# Fitting a minibinder to a bacterial plasmid stabilization protein

A tryptophan sits on a strand of our target, a bacterial plasmid stabilization protein, beside two helices bearing hydrophobic and acidic side chains. What should an 81-residue minibinder offer this surface?

Target: MKIYWSPLAVEKLENIFEYISKEDAAAADKLIGKIFKKVEVLSKFPQRVRKVPETNREEIREVFESEYRIIYRVEPKRVIVLSIRNFKQLLPVKDLK

Starting binder: MEELLKKMKKFFSPEESKQVDEPYSKAENKNLSKEERIEALYKLQLNILKLYLKRSGNEELKKTRKEAFKAMEEMIEEILQ

Predicted starting complex, target first:
Amino acid sequence: MKIYWSPLAVEKLENIFEYISKEDAAAADKLIGKIFKKVEVLSKFPQRVRKVPETNREEIREVFESEYRIIYRVEPKRVIVLSIRNFKQLLPVKDLK
Amino acid sequence: MEELLKKMKKFFSPEESKQVDEPYSKAENKNLSKEERIEALYKLQLNILKLYLKRSGNEELKKTRKEAFKAMEEMIEEILQ
Repeated sequence: MKIYWSPLAVEKLENIFEYISKEDAAAADKLIGKIFKKVEVLSKFPQRVRKVPETNREEIREVFESEYRIIYRVEPKRVIVLSIRNFKQLLPVKDLK
Repeated sequence: MEELLKKMKKFFSPEESKQVDEPYSKAENKNLSKEERIEALYKLQLNILKLYLKRSGNEELKKTRKEAFKAMEEMIEEILQ
């Protein structure tokens, strides 16, 4: 199963990287590496993890890395990373398209 | 797509450019299965994203990456037709 990054997810990842790298570029690189590694695991086990509680949709799942929720959609032949948010933020349903 | 990748590679080393060229060559190869070509496009997206993040703050690269990612999604849709 292959991983695709939606435009919104790329924007979120970029913003996280830029925010952290202003203070500590090495920490930003490390976090981004952890996020990529966590997402890579989804290519093998996309449905073994928790449903997103904000929706009834079975195909919308989440995994956690550090303080971030990585929200993704499981499709027949791919996984789409939909968004990345701090886990204390509300998840707007519009981000789950 | 080829022109967008050429613009981005101006910012990449020869080794980094190979990470773009190899998956793109597979994506263009109509002798490969639809699945193999789509896999190559996802690999291309991932490689570009990693290379782009190393160059945070480059506005020309940011604009070109956004255009290239849109073109990749269009190419995936064309292959799936």

All structures and outcomes here come from computation, not experiment. Each step makes two replacements in the working design, the best binder so far.

## 1. Q45->E + L53->A

On binder helix 3, Q45 hydrogen-bonds to the backbone of target W5, and L53 touches target L13, F17 and F36. What is the predicted consequence for binding?

A steep decline. No reliable pose emerges, perhaps because alanine covers little of this hydrophobic patch and glutamate lacks glutamine's hydrogen-bond donor.

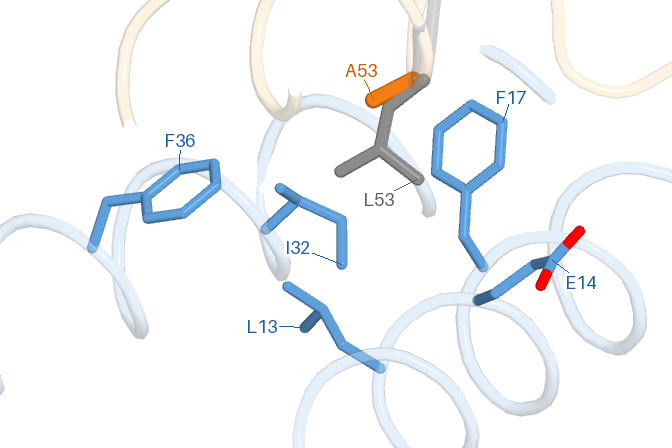
L53->A on the earlier pose, old side chain gray and new orange, with target L13, F17 and F36 in blue. Each close-up shows one of several predicted models, with close polar atoms joined by dashes; the text counts only contacts that most of the models share.

## 2. L49->W + R65->K

Binder L49 rests against target W5, L13 and F36, while R65, on binder helix 4, grazes target V10 and E14. Does predicted binding drop?

Yes, it drops. The binder's placement becomes uncertain; tryptophan may not fit where leucine does.

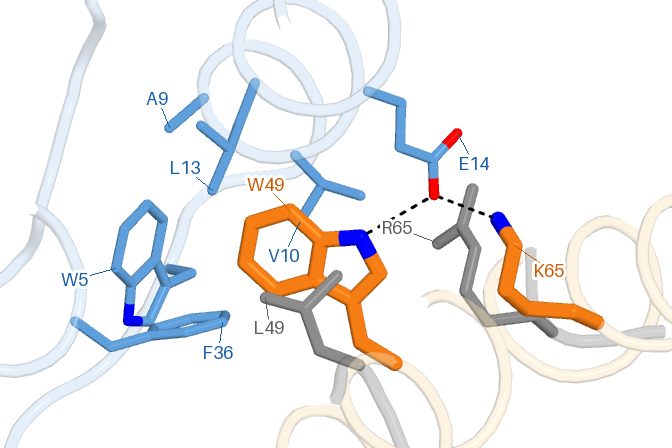
L49->W + R65->K near target W5, L13, E14 and F36.

## 3. E39->K + Y42->K

Binder E39 forms a salt bridge with target K2. Binder Y42 lies against target K2, Y4 and R78, hydrogen-bonding to the last. How should this variant bind?

Much more weakly, with no dependable pose. The target's positive charges plausibly repel both lysines.

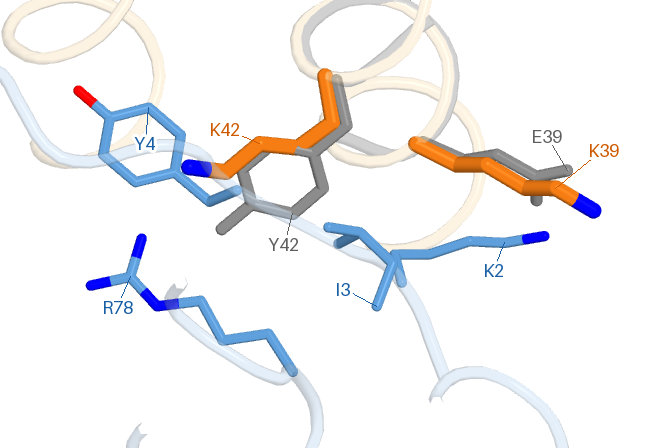
E39->K + Y42->K on the earlier pose, with target K2, Y4 and R78.

## 4. Y42->K + Q45->F

Both original residues touch target Y4 on the strand. Would binding be better or worse?

Far worse, the prediction says. No convincing complex forms, possibly because the hydrogen bonds to target R78 and W5 are both given up.

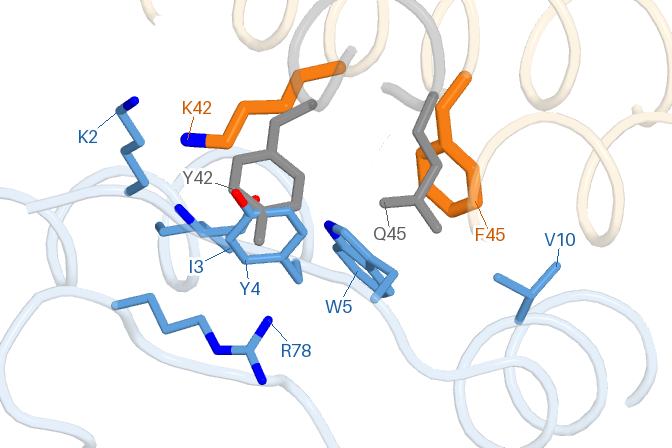
Y42->K + Q45->F beside target Y4, W5 and R78.

## 5. P14->E + L53->I

P14, on binder helix 2, makes no lasting contact; binder L53 meets target L13, F17 and F36. Do we expect a stronger binder or a weaker one?

A much stronger one is predicted, and both replacements enter the working design. Binder I53 touches target L13 and E14, while binder S56 leaves target F17 for E14 and a hydrogen bond to E18. Isoleucine's branching may seat the helix better, though an indirect contribution from P14->E remains possible.

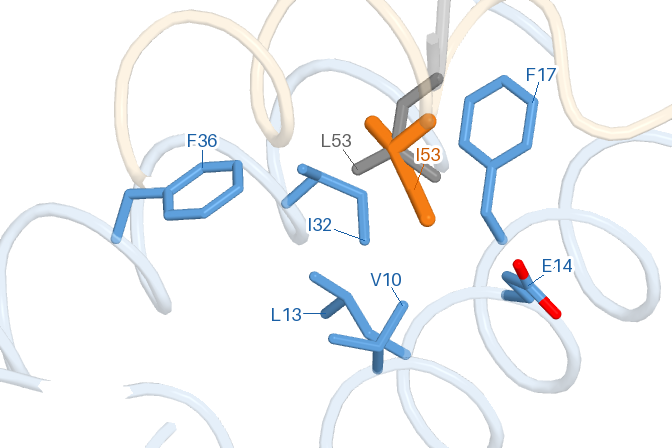
L53->I among target L13, E14, F17 and F36.

## 6. E39->Q + L46->F

Binder E39 leans on target K2, and binder L46 reaches only target F36. Do these replacements make the binder less effective?

No, more effective in the model, and both are carried forward. Binder Q39 still touches target K2, while binder F46 spans target I3, W5, F36, V39 and E40. Binder K50 gains a salt bridge to target E40. The ring probably fills space between strand and helix, although its effect is not isolated.

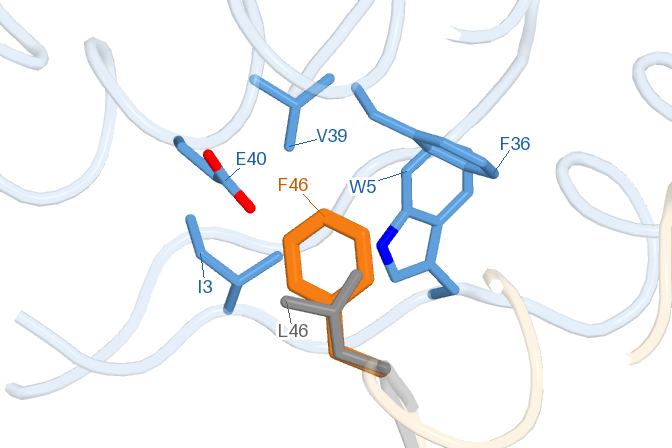
L46->F with target I3, W5, F36, V39 and E40.

## 7. E35->N + F69->H

Binder E35 pairs with the charges of target K2 and K77; binder F69 covers target V10. What happens to predicted binding?

It falls sharply, leaving no trustworthy pose. Removing a complementary charge and making a hydrophobic contact more polar could each contribute.

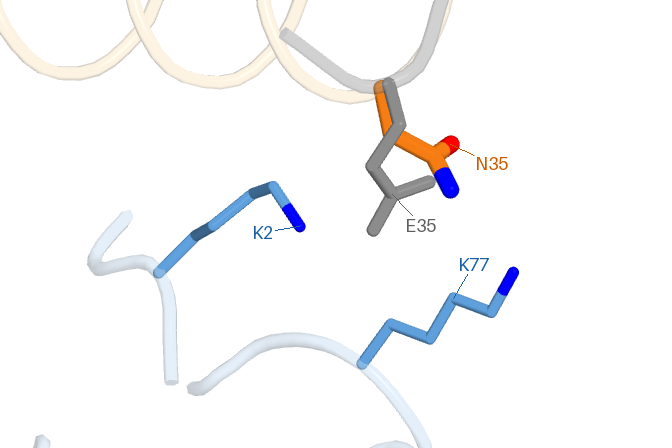
E35->N on the earlier pose, with target K2 and K77.

## 8. Y42->K + I53->G

Binder Y42 hydrogen-bonds to target R78, and binder I53 now contacts target L13, E14, F17 and F36. Does modelled binding hold up?

No, it plunges, and the binder cannot be placed reliably. Lysine probably meets repulsion, while glycine offers no side chain and may loosen the helix.

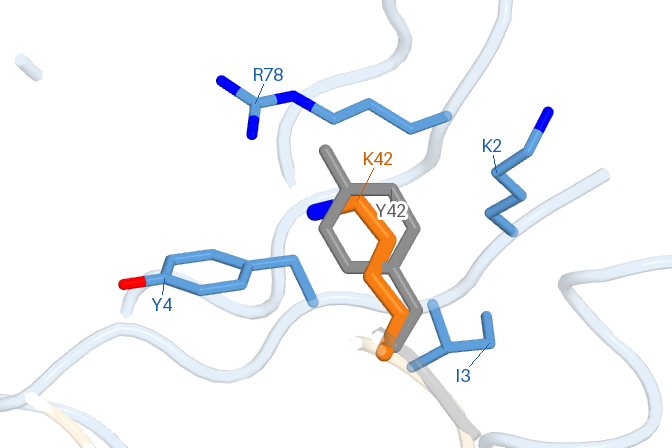
Y42->K on the earlier pose, facing target K2, Y4 and R78.

## 9. Q39->M + Y42->Q

Both original residues touch target K2, and the tyrosine also reaches target Y4 and R78. How does the variant compare with the working design?

It is predicted to bind far more weakly. Binder M39 makes no stable contact, binder Q42 keeps only target K2, and binder Q45 loses the strand. The tyrosine ring may therefore help position its neighbour.

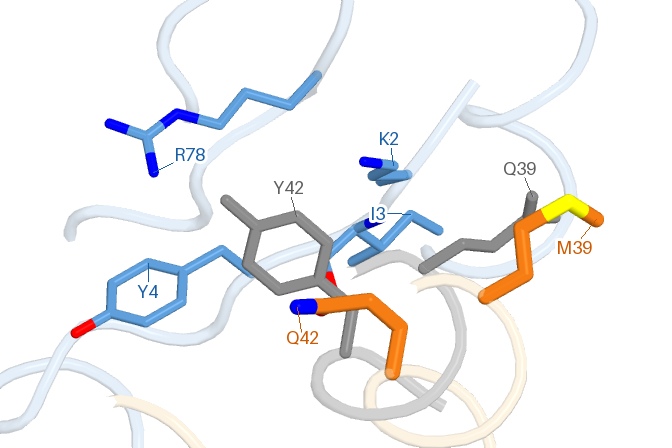
Q39->M + Y42->Q near target K2, Y4 and R78.

## 10. Q45->F + Y52->K

Binder Q45 hydrogen-bonds to target W5, and binder Y52 to target E14. Better or worse after these replacements?

Much worse, as computed. The pose changes: binder F45 meets target V10 and L13, while binder K52 only brushes target E18 and S21. The original hydrogen bonds may help set the orientation.

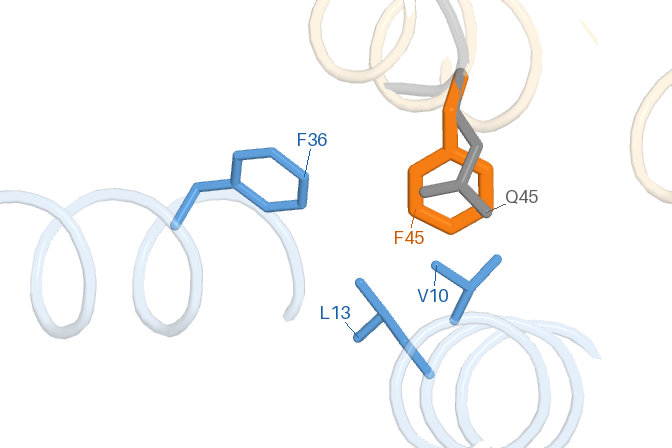
Q45->F with target V10, L13 and F36, the old binder overlaid on the new pose.

## 11. I53->L + E73->D

Binder I53 contacts both target helices; binder E73 touches and hydrogen-bonds to target Y4. Is the variant stronger or weaker?

Far weaker, by prediction. Binder L53 misses target F17, binder D73 keeps the hydrogen bond but loses its packing, and binder F46 loses target I3 and V39. Even conservative replacements seem able to disturb the fit elsewhere.

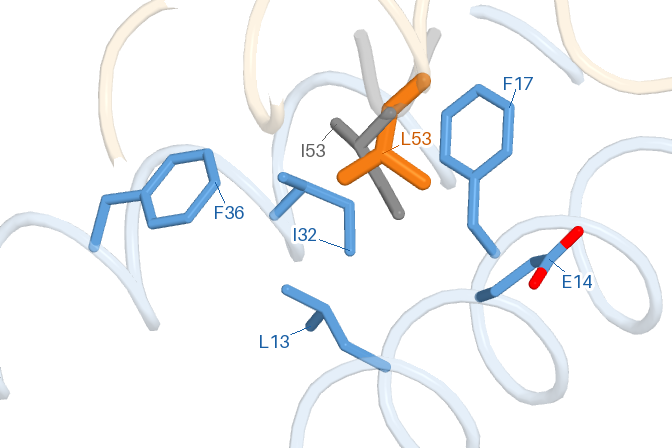
I53->L beside target L13, E14, F17 and F36.

## 12. L49->M + K62->A

Binder L49 nestles among target W5, V10, L13 and F36; binder K62 forms a salt bridge with target E18. Is the variant less effective?

Yes, much less in the model, with no settled pose. Flexible methionine may fit less snugly, and alanine cannot pair with a charge.

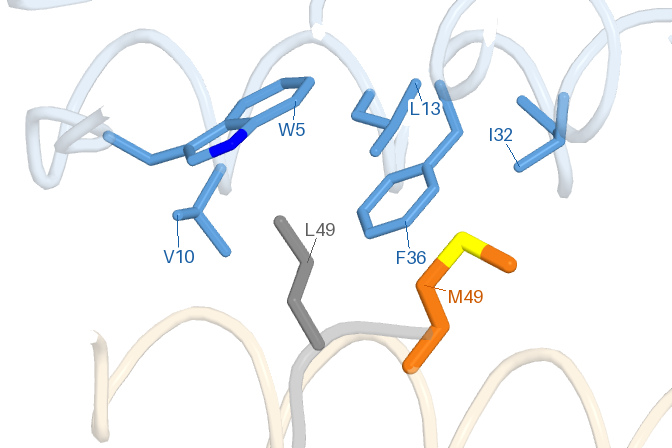
L49->M among target W5, V10, L13 and F36.

## 13. Q45->L + K54->F

Binder Q45 lies along target Y4 and W5, and K54, in a binder loop, touches target F17. What consequence do we expect?

A large decline in predicted binding. In a different pose, binder L45 meets target V10 and binder F54 meets target D29. Leucine's side chain cannot hydrogen-bond to the strand, which may permit the shift.

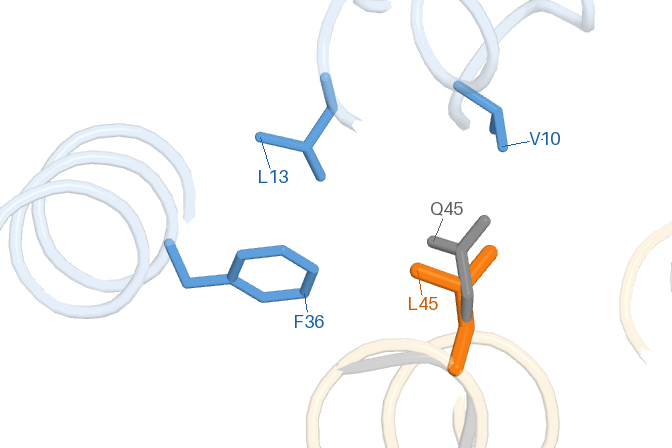
Q45->L with target V10, L13 and F36, the old binder overlaid on the new pose.

## 14. Q45->F + K54->E

Again we replace the binder's contacts with target Y4, W5 and F17. Does computed binding drop?

Yes, steeply, and no clear pose remains. The missing amide is a likely cause, though acidic target residues could also repel the glutamate.

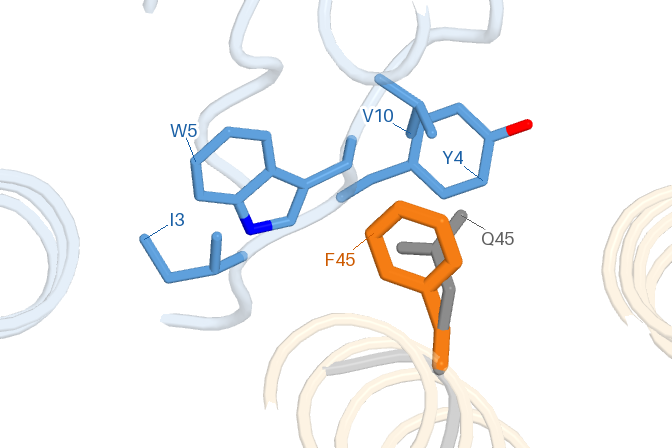
Q45->F on the earlier pose, with target Y4, W5 and V10.

## 15. Y52->F + F69->W

Binder Y52 hydrogen-bonds to target E14, and binder F69 rests on target V10. How should this variant bind?

More weakly than the working design, the model suggests. Binder W69 adds target P7 and a hydrogen bond to the backbone of target W5. However, binder F52 lacks tyrosine's hydrogen bond, and binder F46 loses target I3, W5 and V39. The losses apparently outweigh the gains.

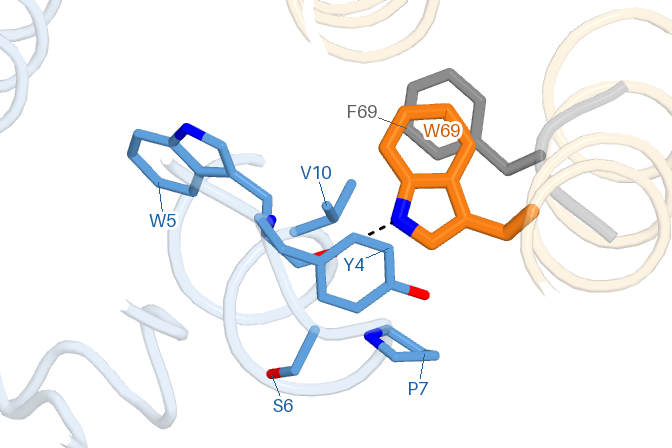
F69->W near target W5, P7 and V10.

## 16. F46->A + R65->K

Binder F46 bridges the target's strand and helix; binder R65 pairs with target E14. Would binding improve or worsen?

It is predicted to worsen greatly. Binder K65 preserves the salt bridge, but binder A46 has no persistent contact, pointing to the missing ring as the likelier cause.

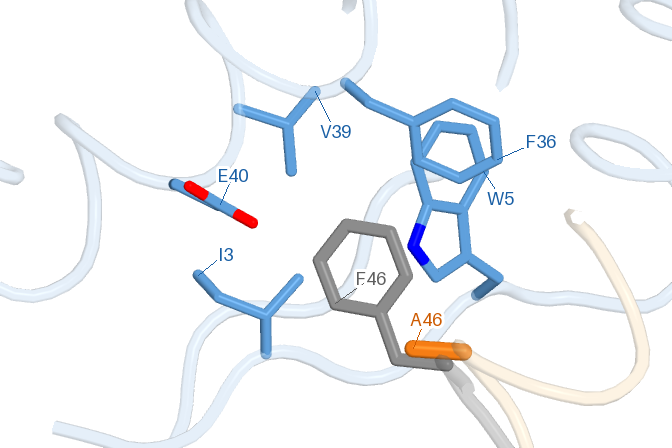
F46->A with target I3, W5, F36, V39 and E40.

## 17. F46->K + L49->V

Both original residues press against target W5 and F36. Stronger or weaker?

Much weaker in the prediction. Binder K46 touches target F36 and pairs with target E40, which binder K50 releases; binder V49 keeps only target F36. A relocated salt bridge seems poor compensation for lost hydrophobic packing.

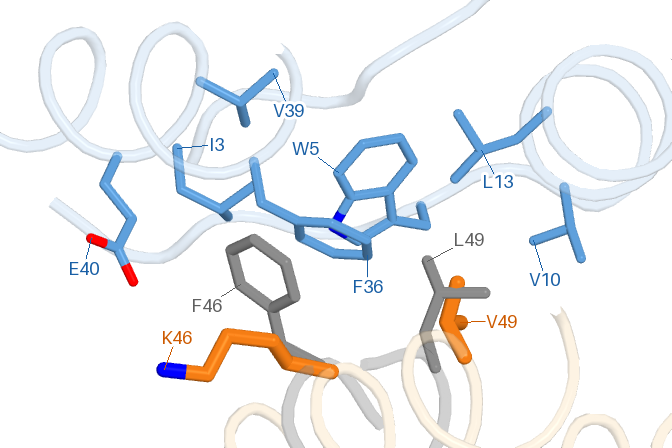
F46->K + L49->V among target W5, L13, F36 and E40.

## 18. Q45->V + F46->W

These binder neighbours both contact target W5. Does replacing them weaken the binder?

Yes, greatly, as modelled, and its position becomes uncertain. Valine lacks the hydrogen-bonding amide, and tryptophan may be too bulky.

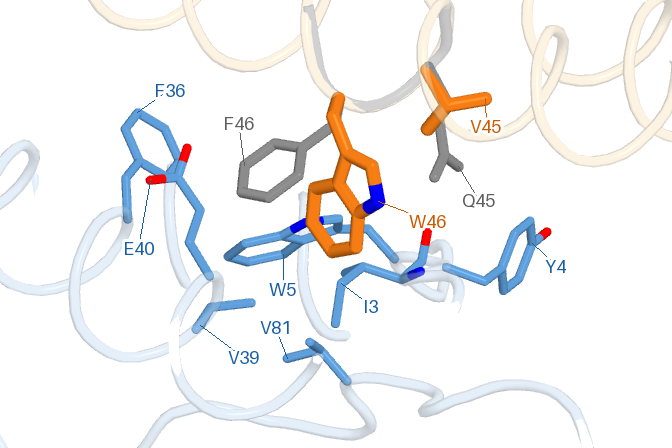
Q45->V + F46->W on the earlier pose, with target Y4, W5 and F36.

## What does this target want?

The best design carries P14->E + L53->I from step 5 and E39->Q + L46->F from step 6, and is predicted to bind far better than the start.

Final binder: MEELLKKMKKFFSEEESKQVDEPYSKAENKNLSKEERIQALYKLQFNILKLYIKRSGNEELKKTRKEAFKAMEEMIEEILQ

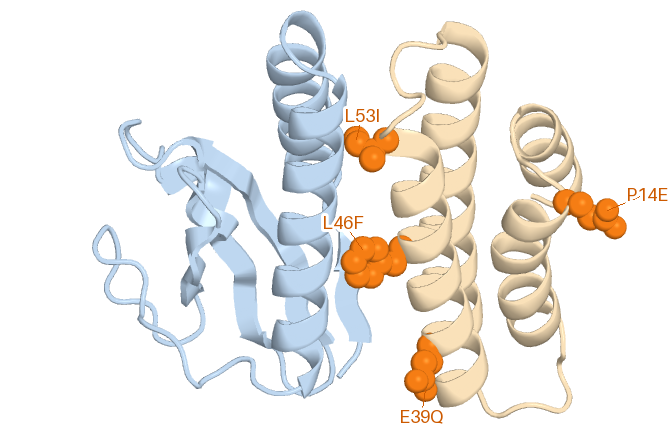
The final complex, target pale blue and binder pale orange, with side chains that differ from the start as orange spheres.

The predictions favor a hydrophobic ridge on binder helix 3, with phenylalanine at 46, leucine at 49 and isoleucine at 53 covering target W5, L13, F17 and F36. Along the strands, they favor tyrosine at binder position 42, reaching target R78, and glutamine at 45, hydrogen-bonding to the backbone of target W5.

Around this core, the favored design matches charges: binder E35 faces target K2 and K77, while binder K50, K62 and R65 face target E40, E18 and E14, respectively. Binder Y52 and E73 add hydrogen bonds, and binder F69 covers target V10.

Because replacements come in pairs, each individual preference is an inference. Still, the predictions discourage lysines facing the target's basic patch, losing the binder's amide at 45, and either shrinking or enlarging the ridge's side chains.